Designing a nanobody against MT2299

The target is MT2299, an uncharacterized protein from Mycobacterium tuberculosis.

Target sequence: MPIATVCTWPAETEGGSTVVAADHASNYARKLGIQRDQLIQEWGWDEDTDDDIRAAIEEACGGELLDEDTDEVIDVVLLWWRDGDGDLVDTLMDAIGPLAEDGVIWVVTPKTGQPGHVLPAEIAEAAPTAGLMPTSSVNLGNWSASRLVQPKSRAGKR

Starting nanobody, numbered sequentially along the chain: QVQLQESGGGLVQAGGSLRLSCTTSGRTSSLAAVSWFRQAPGEEREFVGAIRWGTDSTYYADSVKGRFTISRDNAKNTFYLQMNSLKTEDTAVYYCAARNFFSAKFRESLYRYWGQGTQVTVSS

The predicted pose of the binder on its target:
Amino acid sequence: MPIATVCTWPAETEGGSTVVAADHASNYARKLGIQRDQLIQEWGWDEDTDDDIRAAIEEACGGELLDEDTDEVIDVVLLWWRDGDGDLVDTLMDAIGPLAEDGVIWVVTPKTGQPGHVLPAEIAEAAPTAGLMPTSSVNLGNWSASRLVQPKSRAGKR
Amino acid sequence: QVQLQESGGGLVQAGGSLRLSCTTSGRTSSLAAVSWFRQAPGEEREFVGAIRWGTDSTYYADSVKGRFTISRDNAKNTFYLQMNSLKTEDTAVYYCAARNFFSAKFRESLYRYWGQGTQVTVSS
């Protein structure tokens, strides 16, 4: 049952280990492949977003998450997406606009059992229609994240 | 493409009530949020409130909390702004706006679709 049973060292006073909690936060950014100095744009923020995930990403990249209307070339898009948030294909196509050629979109959706959960099949179905390829997924607490990338054009000499 | 049309504006005395409607048409399946903005003469357009389609969660500017209520009628593709306890400072052109994703960030630059607006005048 417990996903962290073998790692349930309750060192911290607030219901988890201080070291384990820091490692969990550190694991979020590592799981997402966040690198120092990447520009990361956040789409779909609301009060239900996970502040620990957001903080881990900001700590790893060394900067604040950028808003949806920022005029920058973006390395990573972090898209919080829940059932009823509109048309995922249209949103992904909009997010591709500022995205660097080798950039990544992470679609972060609530897991089954959480308000607004989205089936993995819906993400897989939408991605190709938006011109993106799903490559992997990871668990981030009560959220799951699907990694989407642009198909590689001819490599090397162009 | 989505079209938005406001209705229900008019003249009302302070302390009164008024209900605005925003009817959506076209490719409405692409929408995630409908919001109300208002603009008084000589001022910038300001956020009034929003409804998130997925959860029907509502969000309000501090200046209207407790007085204004947003709701929707899915059968008619219509959203409402019920305005109670109106004050003269609520006088403005009211706009509905929509976008294809939800964020609890309500800057007007984030909205793709806008209605033409409806005038609300609150007399003392």

All structures and outcomes here are a model's predictions, plausible but untested by experiment.

The binder's A32, in CDR1, rests against target D85. How does A32G alter the interaction? The predicted interaction is enhanced, and this candidate becomes the current lead. Glycine only grazes target D85 and G86, while binder F101 gains contact with target W81 and binder K105 loses a salt bridge to target E68. Removing the methyl group may let the loops settle differently.

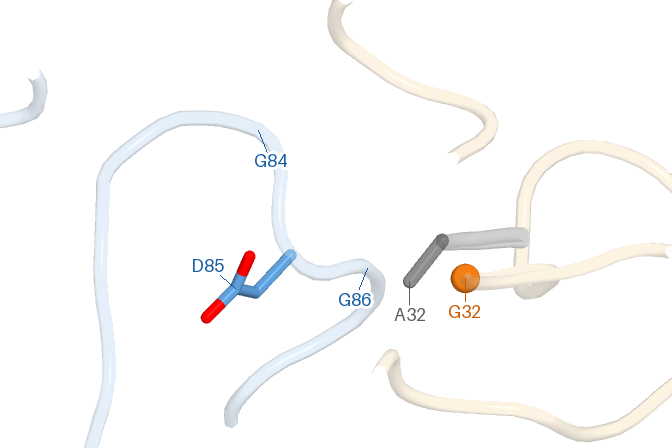
A32G beside target G84, D85 and G86, with the old side chain gray, the new one orange and target residues blue. Each close-up shows one of several predicted models, with close polar atoms joined by dashes; the discussion ignores those that don't recur across predictions.

In CDR2, G54 makes a backbone hydrogen bond with target G84. What happens to affinity with G54Y? Predicted affinity falls, so glycine stays. Tyrosine lies against target G84 and G86, but the hydrogen bond disappears, suggesting that a side chain here hinders the backbones' close approach.

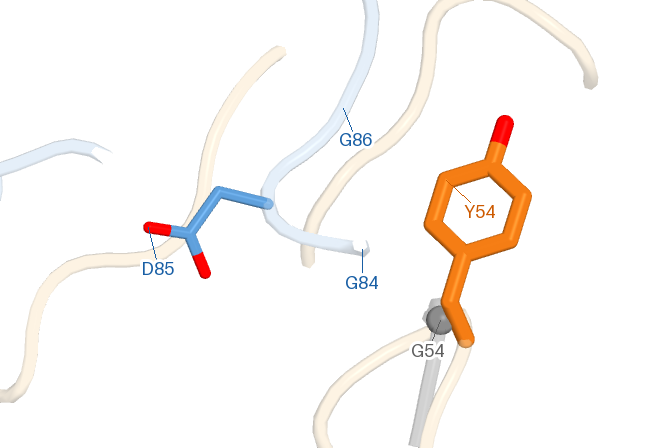
G54Y beside target G84, D85 and G86.

Also in CDR2, R52 forms salt bridges with target D46 and D85, near the target's like-charged R82. Does R52Y cost us any binding? Yes, the predicted loss is large, and R52 stays. The model can no longer place the binder reliably, probably because neutral tyrosine cannot replace a positive charge among these acids.

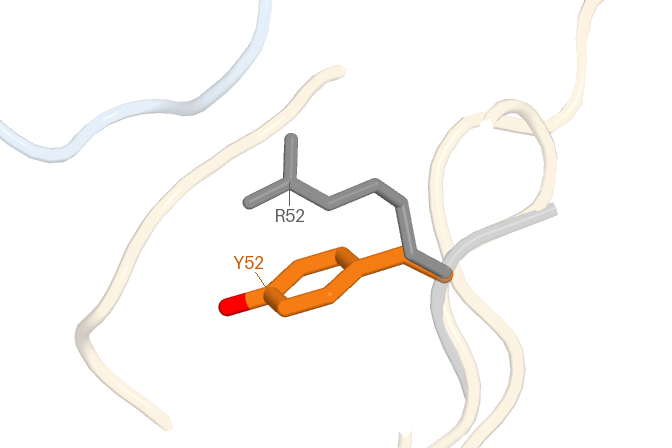
R52Y, with the previous binder overlaid on the new pose.

In CDR3, A104 touches target W45 and D46 and bonds to W45 backbone to backbone. How does A104G stack up against the current lead? It is roughly level in modelled binding and is not kept. The packing goes but the hydrogen bond survives, so the methyl group seems dispensable.

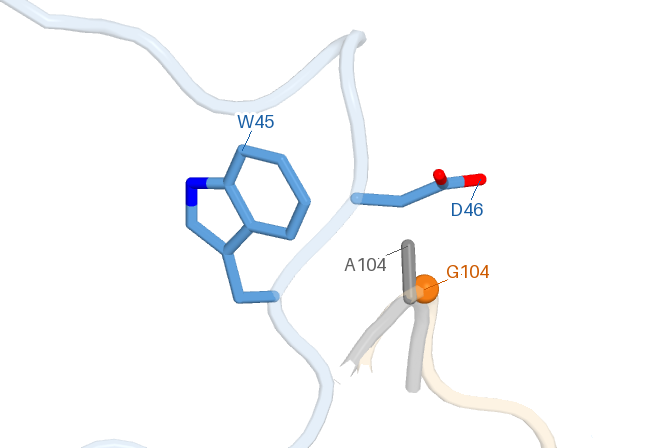
A104G beside target W45 and D46.

Binder N100 hydrogen-bonds to target D94 and the D87 backbone, while binder R107 pairs with target D67 and D69. Does N100L+R107K compromise recognition? No, predicted recognition is about the same, and the current lead stands. Leucine gives up both hydrogen bonds, which may therefore be inessential, while lysine preserves both salt bridges.

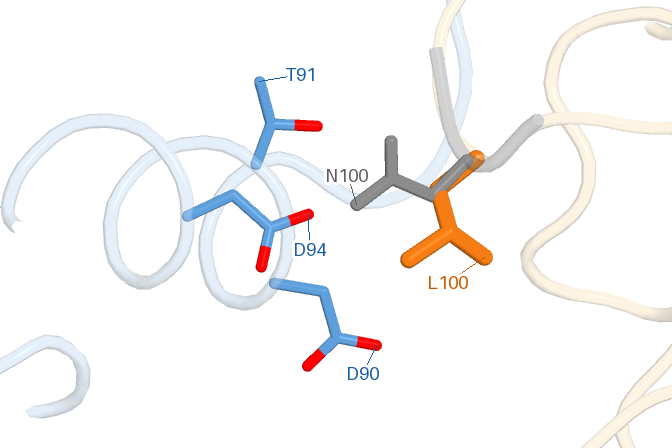
N100L beside target D90, T91 and D94.

Binder F101 nestles among target W43, G44, E68, W81 and T91, and binder R107 still pairs with target D67 and D69. How does F101Y+R107K alter the interaction? The computed interaction strengthens, and both replacements carry forward. Tyrosine retains the ring's contacts and adds a hydrogen bond to target E68, although binder R99 loses its salt bridge to that residue. Lysine again keeps both charge pairs. The new hydroxyl is a plausible cause, but neither replacement is tested alone.

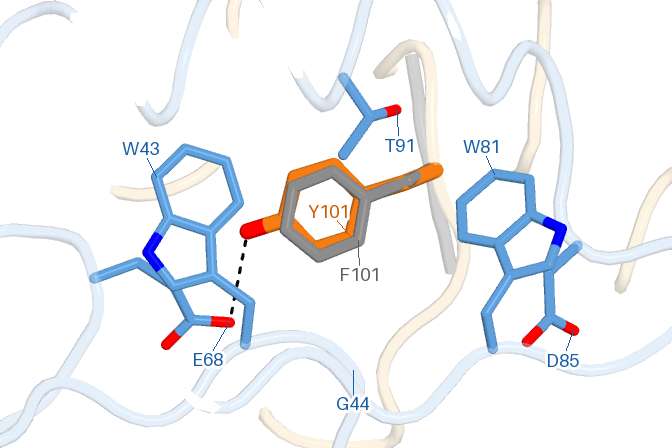
F101Y among target W43, G44, E68, W81 and T91.

Binder G54 and A104 bond to the backbones of target G84 and W45, respectively. Binder Y101 sits by target W43 and W81, and binder S109 hydrogen-bonds to target D69. What happens to affinity with G54S+Y101L+A104I+S109N? Expected affinity falls sharply, and the candidate is dropped. L101 still packs but cannot bond to target E68, S54 loses the backbone bond, and N109 only brushes target D69. I104 keeps its backbone bond, while neighboring K105 loses its hold on target E42 and W45. These losses may add up, and no single replacement can be blamed.

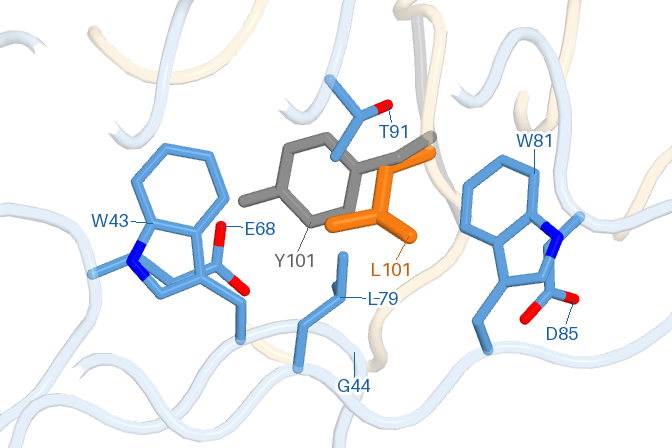
Y101L among target W43, G44, E68, L79, W81 and T91.

Binder W53 and T55 make no lasting target contact. Binder A104 touches target W45 and D46, and binder K105 lies against target W45 while pairing with E42 and D67. Does W53L+T55D+A104G+K105R cost any binding? No, predicted binding improves slightly, making this the current lead. Arginine pairs with target E42 and E68 and still touches W45, despite the target's positive R54 nearby. G104 keeps the backbone bond, and L53 and D55 remain disengaged. Arginine may suit this acidic cluster, though its contribution is not isolated.

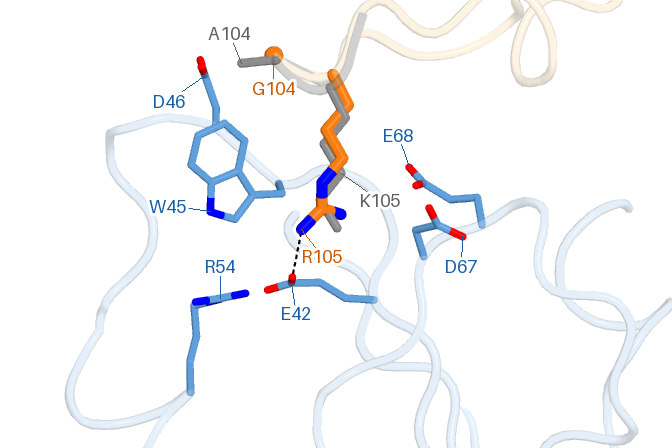
K105R and A104G near target E42, W45, D46, R54, D67 and E68.

Binder R105 now pairs with target E42 and E68, and binder R112 with target D94. How does R105E+R112N compare with the current lead? It falls behind in computed binding, so both arginines stay. Their salt bridges vanish, N112 finds no steady partner, and E105 sits near the target's negative D67. Lost attraction and added repulsion probably both contribute.

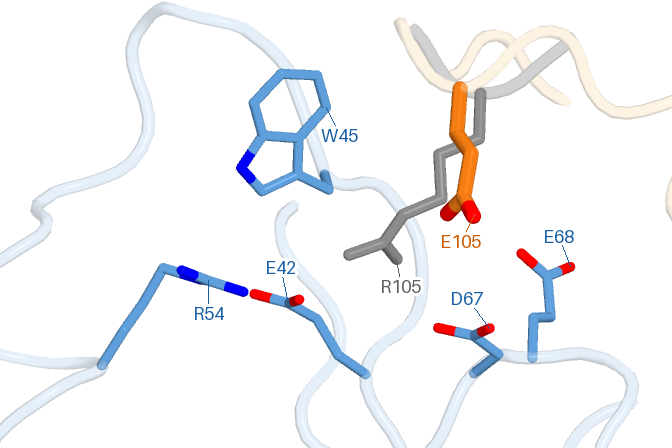
R105E near target E42, W45, R54, D67 and E68.

Binder F102 makes a backbone hydrogen bond with target D85. Does F102Y compromise recognition? No, modelled recognition is essentially unaffected, and phenylalanine stays. Tyrosine makes the same backbone bond, and its hydroxyl appears to find no partner.

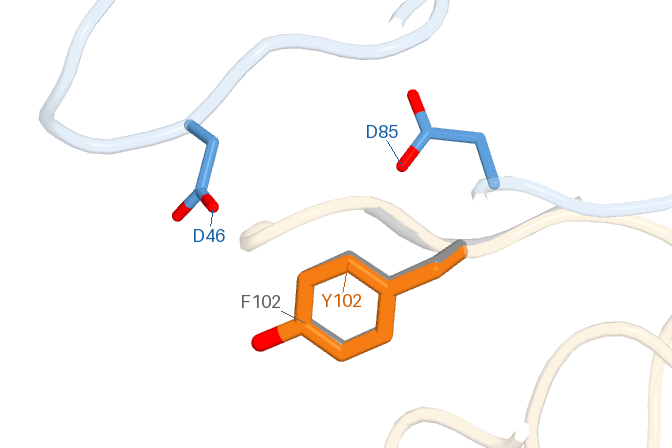
F102Y beside target D46 and D85.

In CDR1, R27 pairs with target D90 and S30 touches target D87. Binder R52 engages target D83, G84 and D85, while binder K107 pairs with target D67 and D69. How does R27H+S30N+R52H+K107R alter the interaction? The predicted interaction is greatly diminished, and nothing carries forward. With no dependable bound arrangement, contacts cannot explain the result. Histidine is mostly neutral, so losing two positive charges is a likely cause, consistent with R52Y.

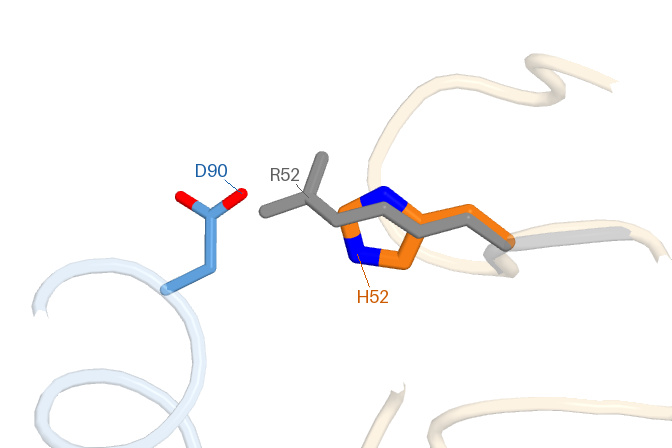
R52H with target D90, the previous binder overlaid on the new pose.

In the current lead, R99 of CDR3 again forms a salt bridge with target E68. What happens to affinity with R99Y? It is predicted to fall, and arginine stays. Tyrosine hydrogen-bonds to target D94 instead, while binder N100 and R112 lose their links to that residue. The replacement seems both to sacrifice a charge pair and to disturb other contacts.

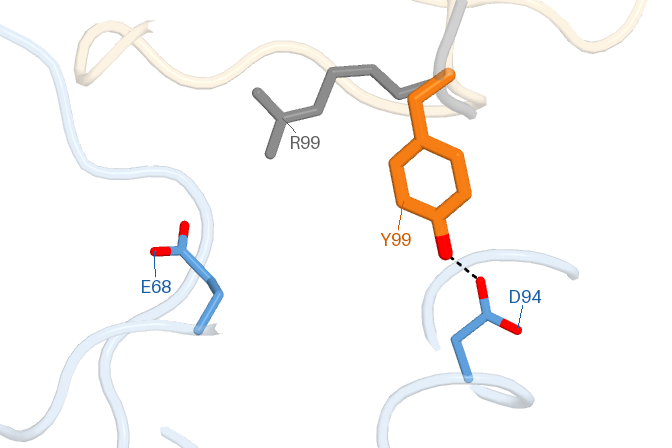
R99Y beside target E68 and D94.

Binder S30 touches target D87, and binder G32 skims target D85 and G86. Binder Y101 lies by target W43 and W81 and bonds to E68, while binder S109 bonds to target D69. Does S30Y+G32H+Y101D+S109N cost us binding? Yes, much of the predicted binding is lost, and the candidate is discarded. The binder's placement becomes too uncertain to read contacts. Trading an aromatic ring for a negative charge beside target E68 could be responsible, as could crowding in CDR1.

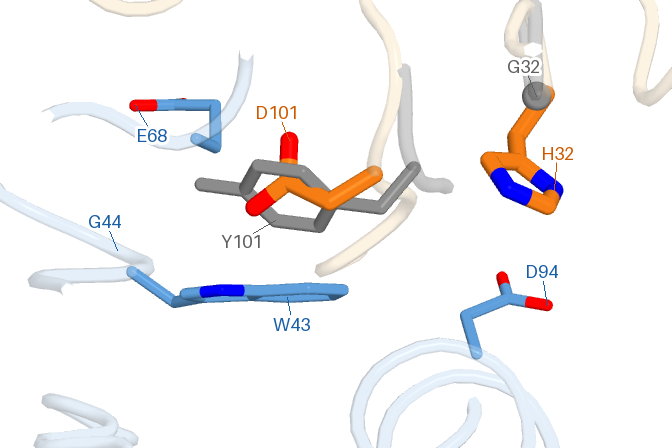
Y101D and G32H with target W43, G44, E68 and D94, the previous binder overlaid on the new pose.

Binder N100 still bonds to target D94 and the D87 backbone. How does N100T stack up against the current lead? It is slightly ahead in predicted binding and is kept. Threonine retains the backbone bond, touches target D90 and hydrogen-bonds to target T91 in place of D94. Its short, branched, polar side chain may fit this helix a little better.

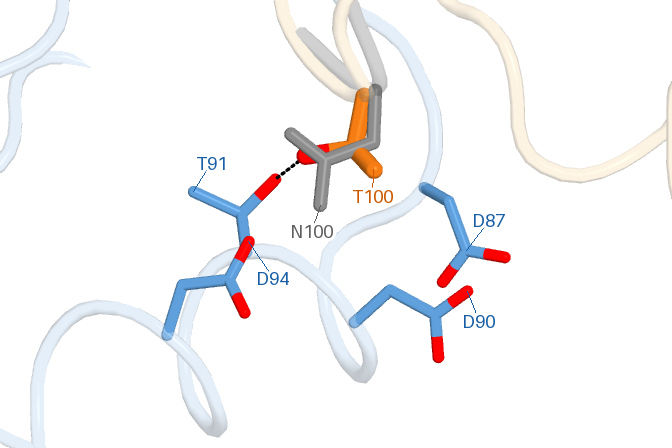
N100T beside target D87, D90, T91 and D94.

The best design overall carries A32G+W53L+T55D+N100T+F101Y+A104G+K105R+R107K. It is predicted to bind far better than the starting nanobody, with a confidently modelled interface.

Final sequence: QVQLQESGGGLVQAGGSLRLSCTTSGRTSSLGAVSWFRQAPGEEREFVGAIRLGDDSTYYADSVKGRFTISRDNAKNTFYLQMNSLKTEDTAVYYCAARTYFSGRFKESLYRYWGQGTQVTVSS

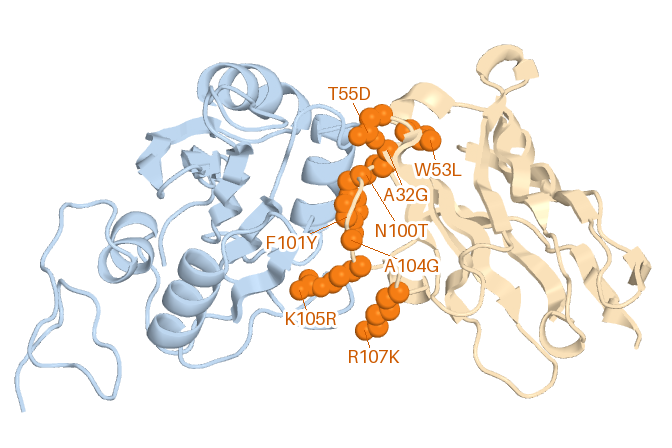
The final complex, with the target pale blue, the binder pale orange and side chains that differ from the start as orange spheres.

The predictions favor a binder that meets this acidic surface with positive charges. Binder R52 appears especially important, pairing with target D85. The binder's R27, R105 and R112 reach target D90, E42 and D94, respectively, and either lysine or arginine at 107 spans target D67 and D69. Arginine is also preferred over tyrosine at 99.

CDR3 carries most of the interface. There the predictions favor tyrosine at 101, lying against target W43 and W81 and bonding to E68, and slightly prefer threonine at 100. Binder positions 102 and 104 bond through their backbones, accepting phenylalanine or tyrosine at the first and alanine or glycine at the second. Glycine is favored at 32 and 54. The predictions argue against bulk at 54 and loss of charge at 52 and, less certainly because those replacements came in groups, against acidic side chains at 101 or 105.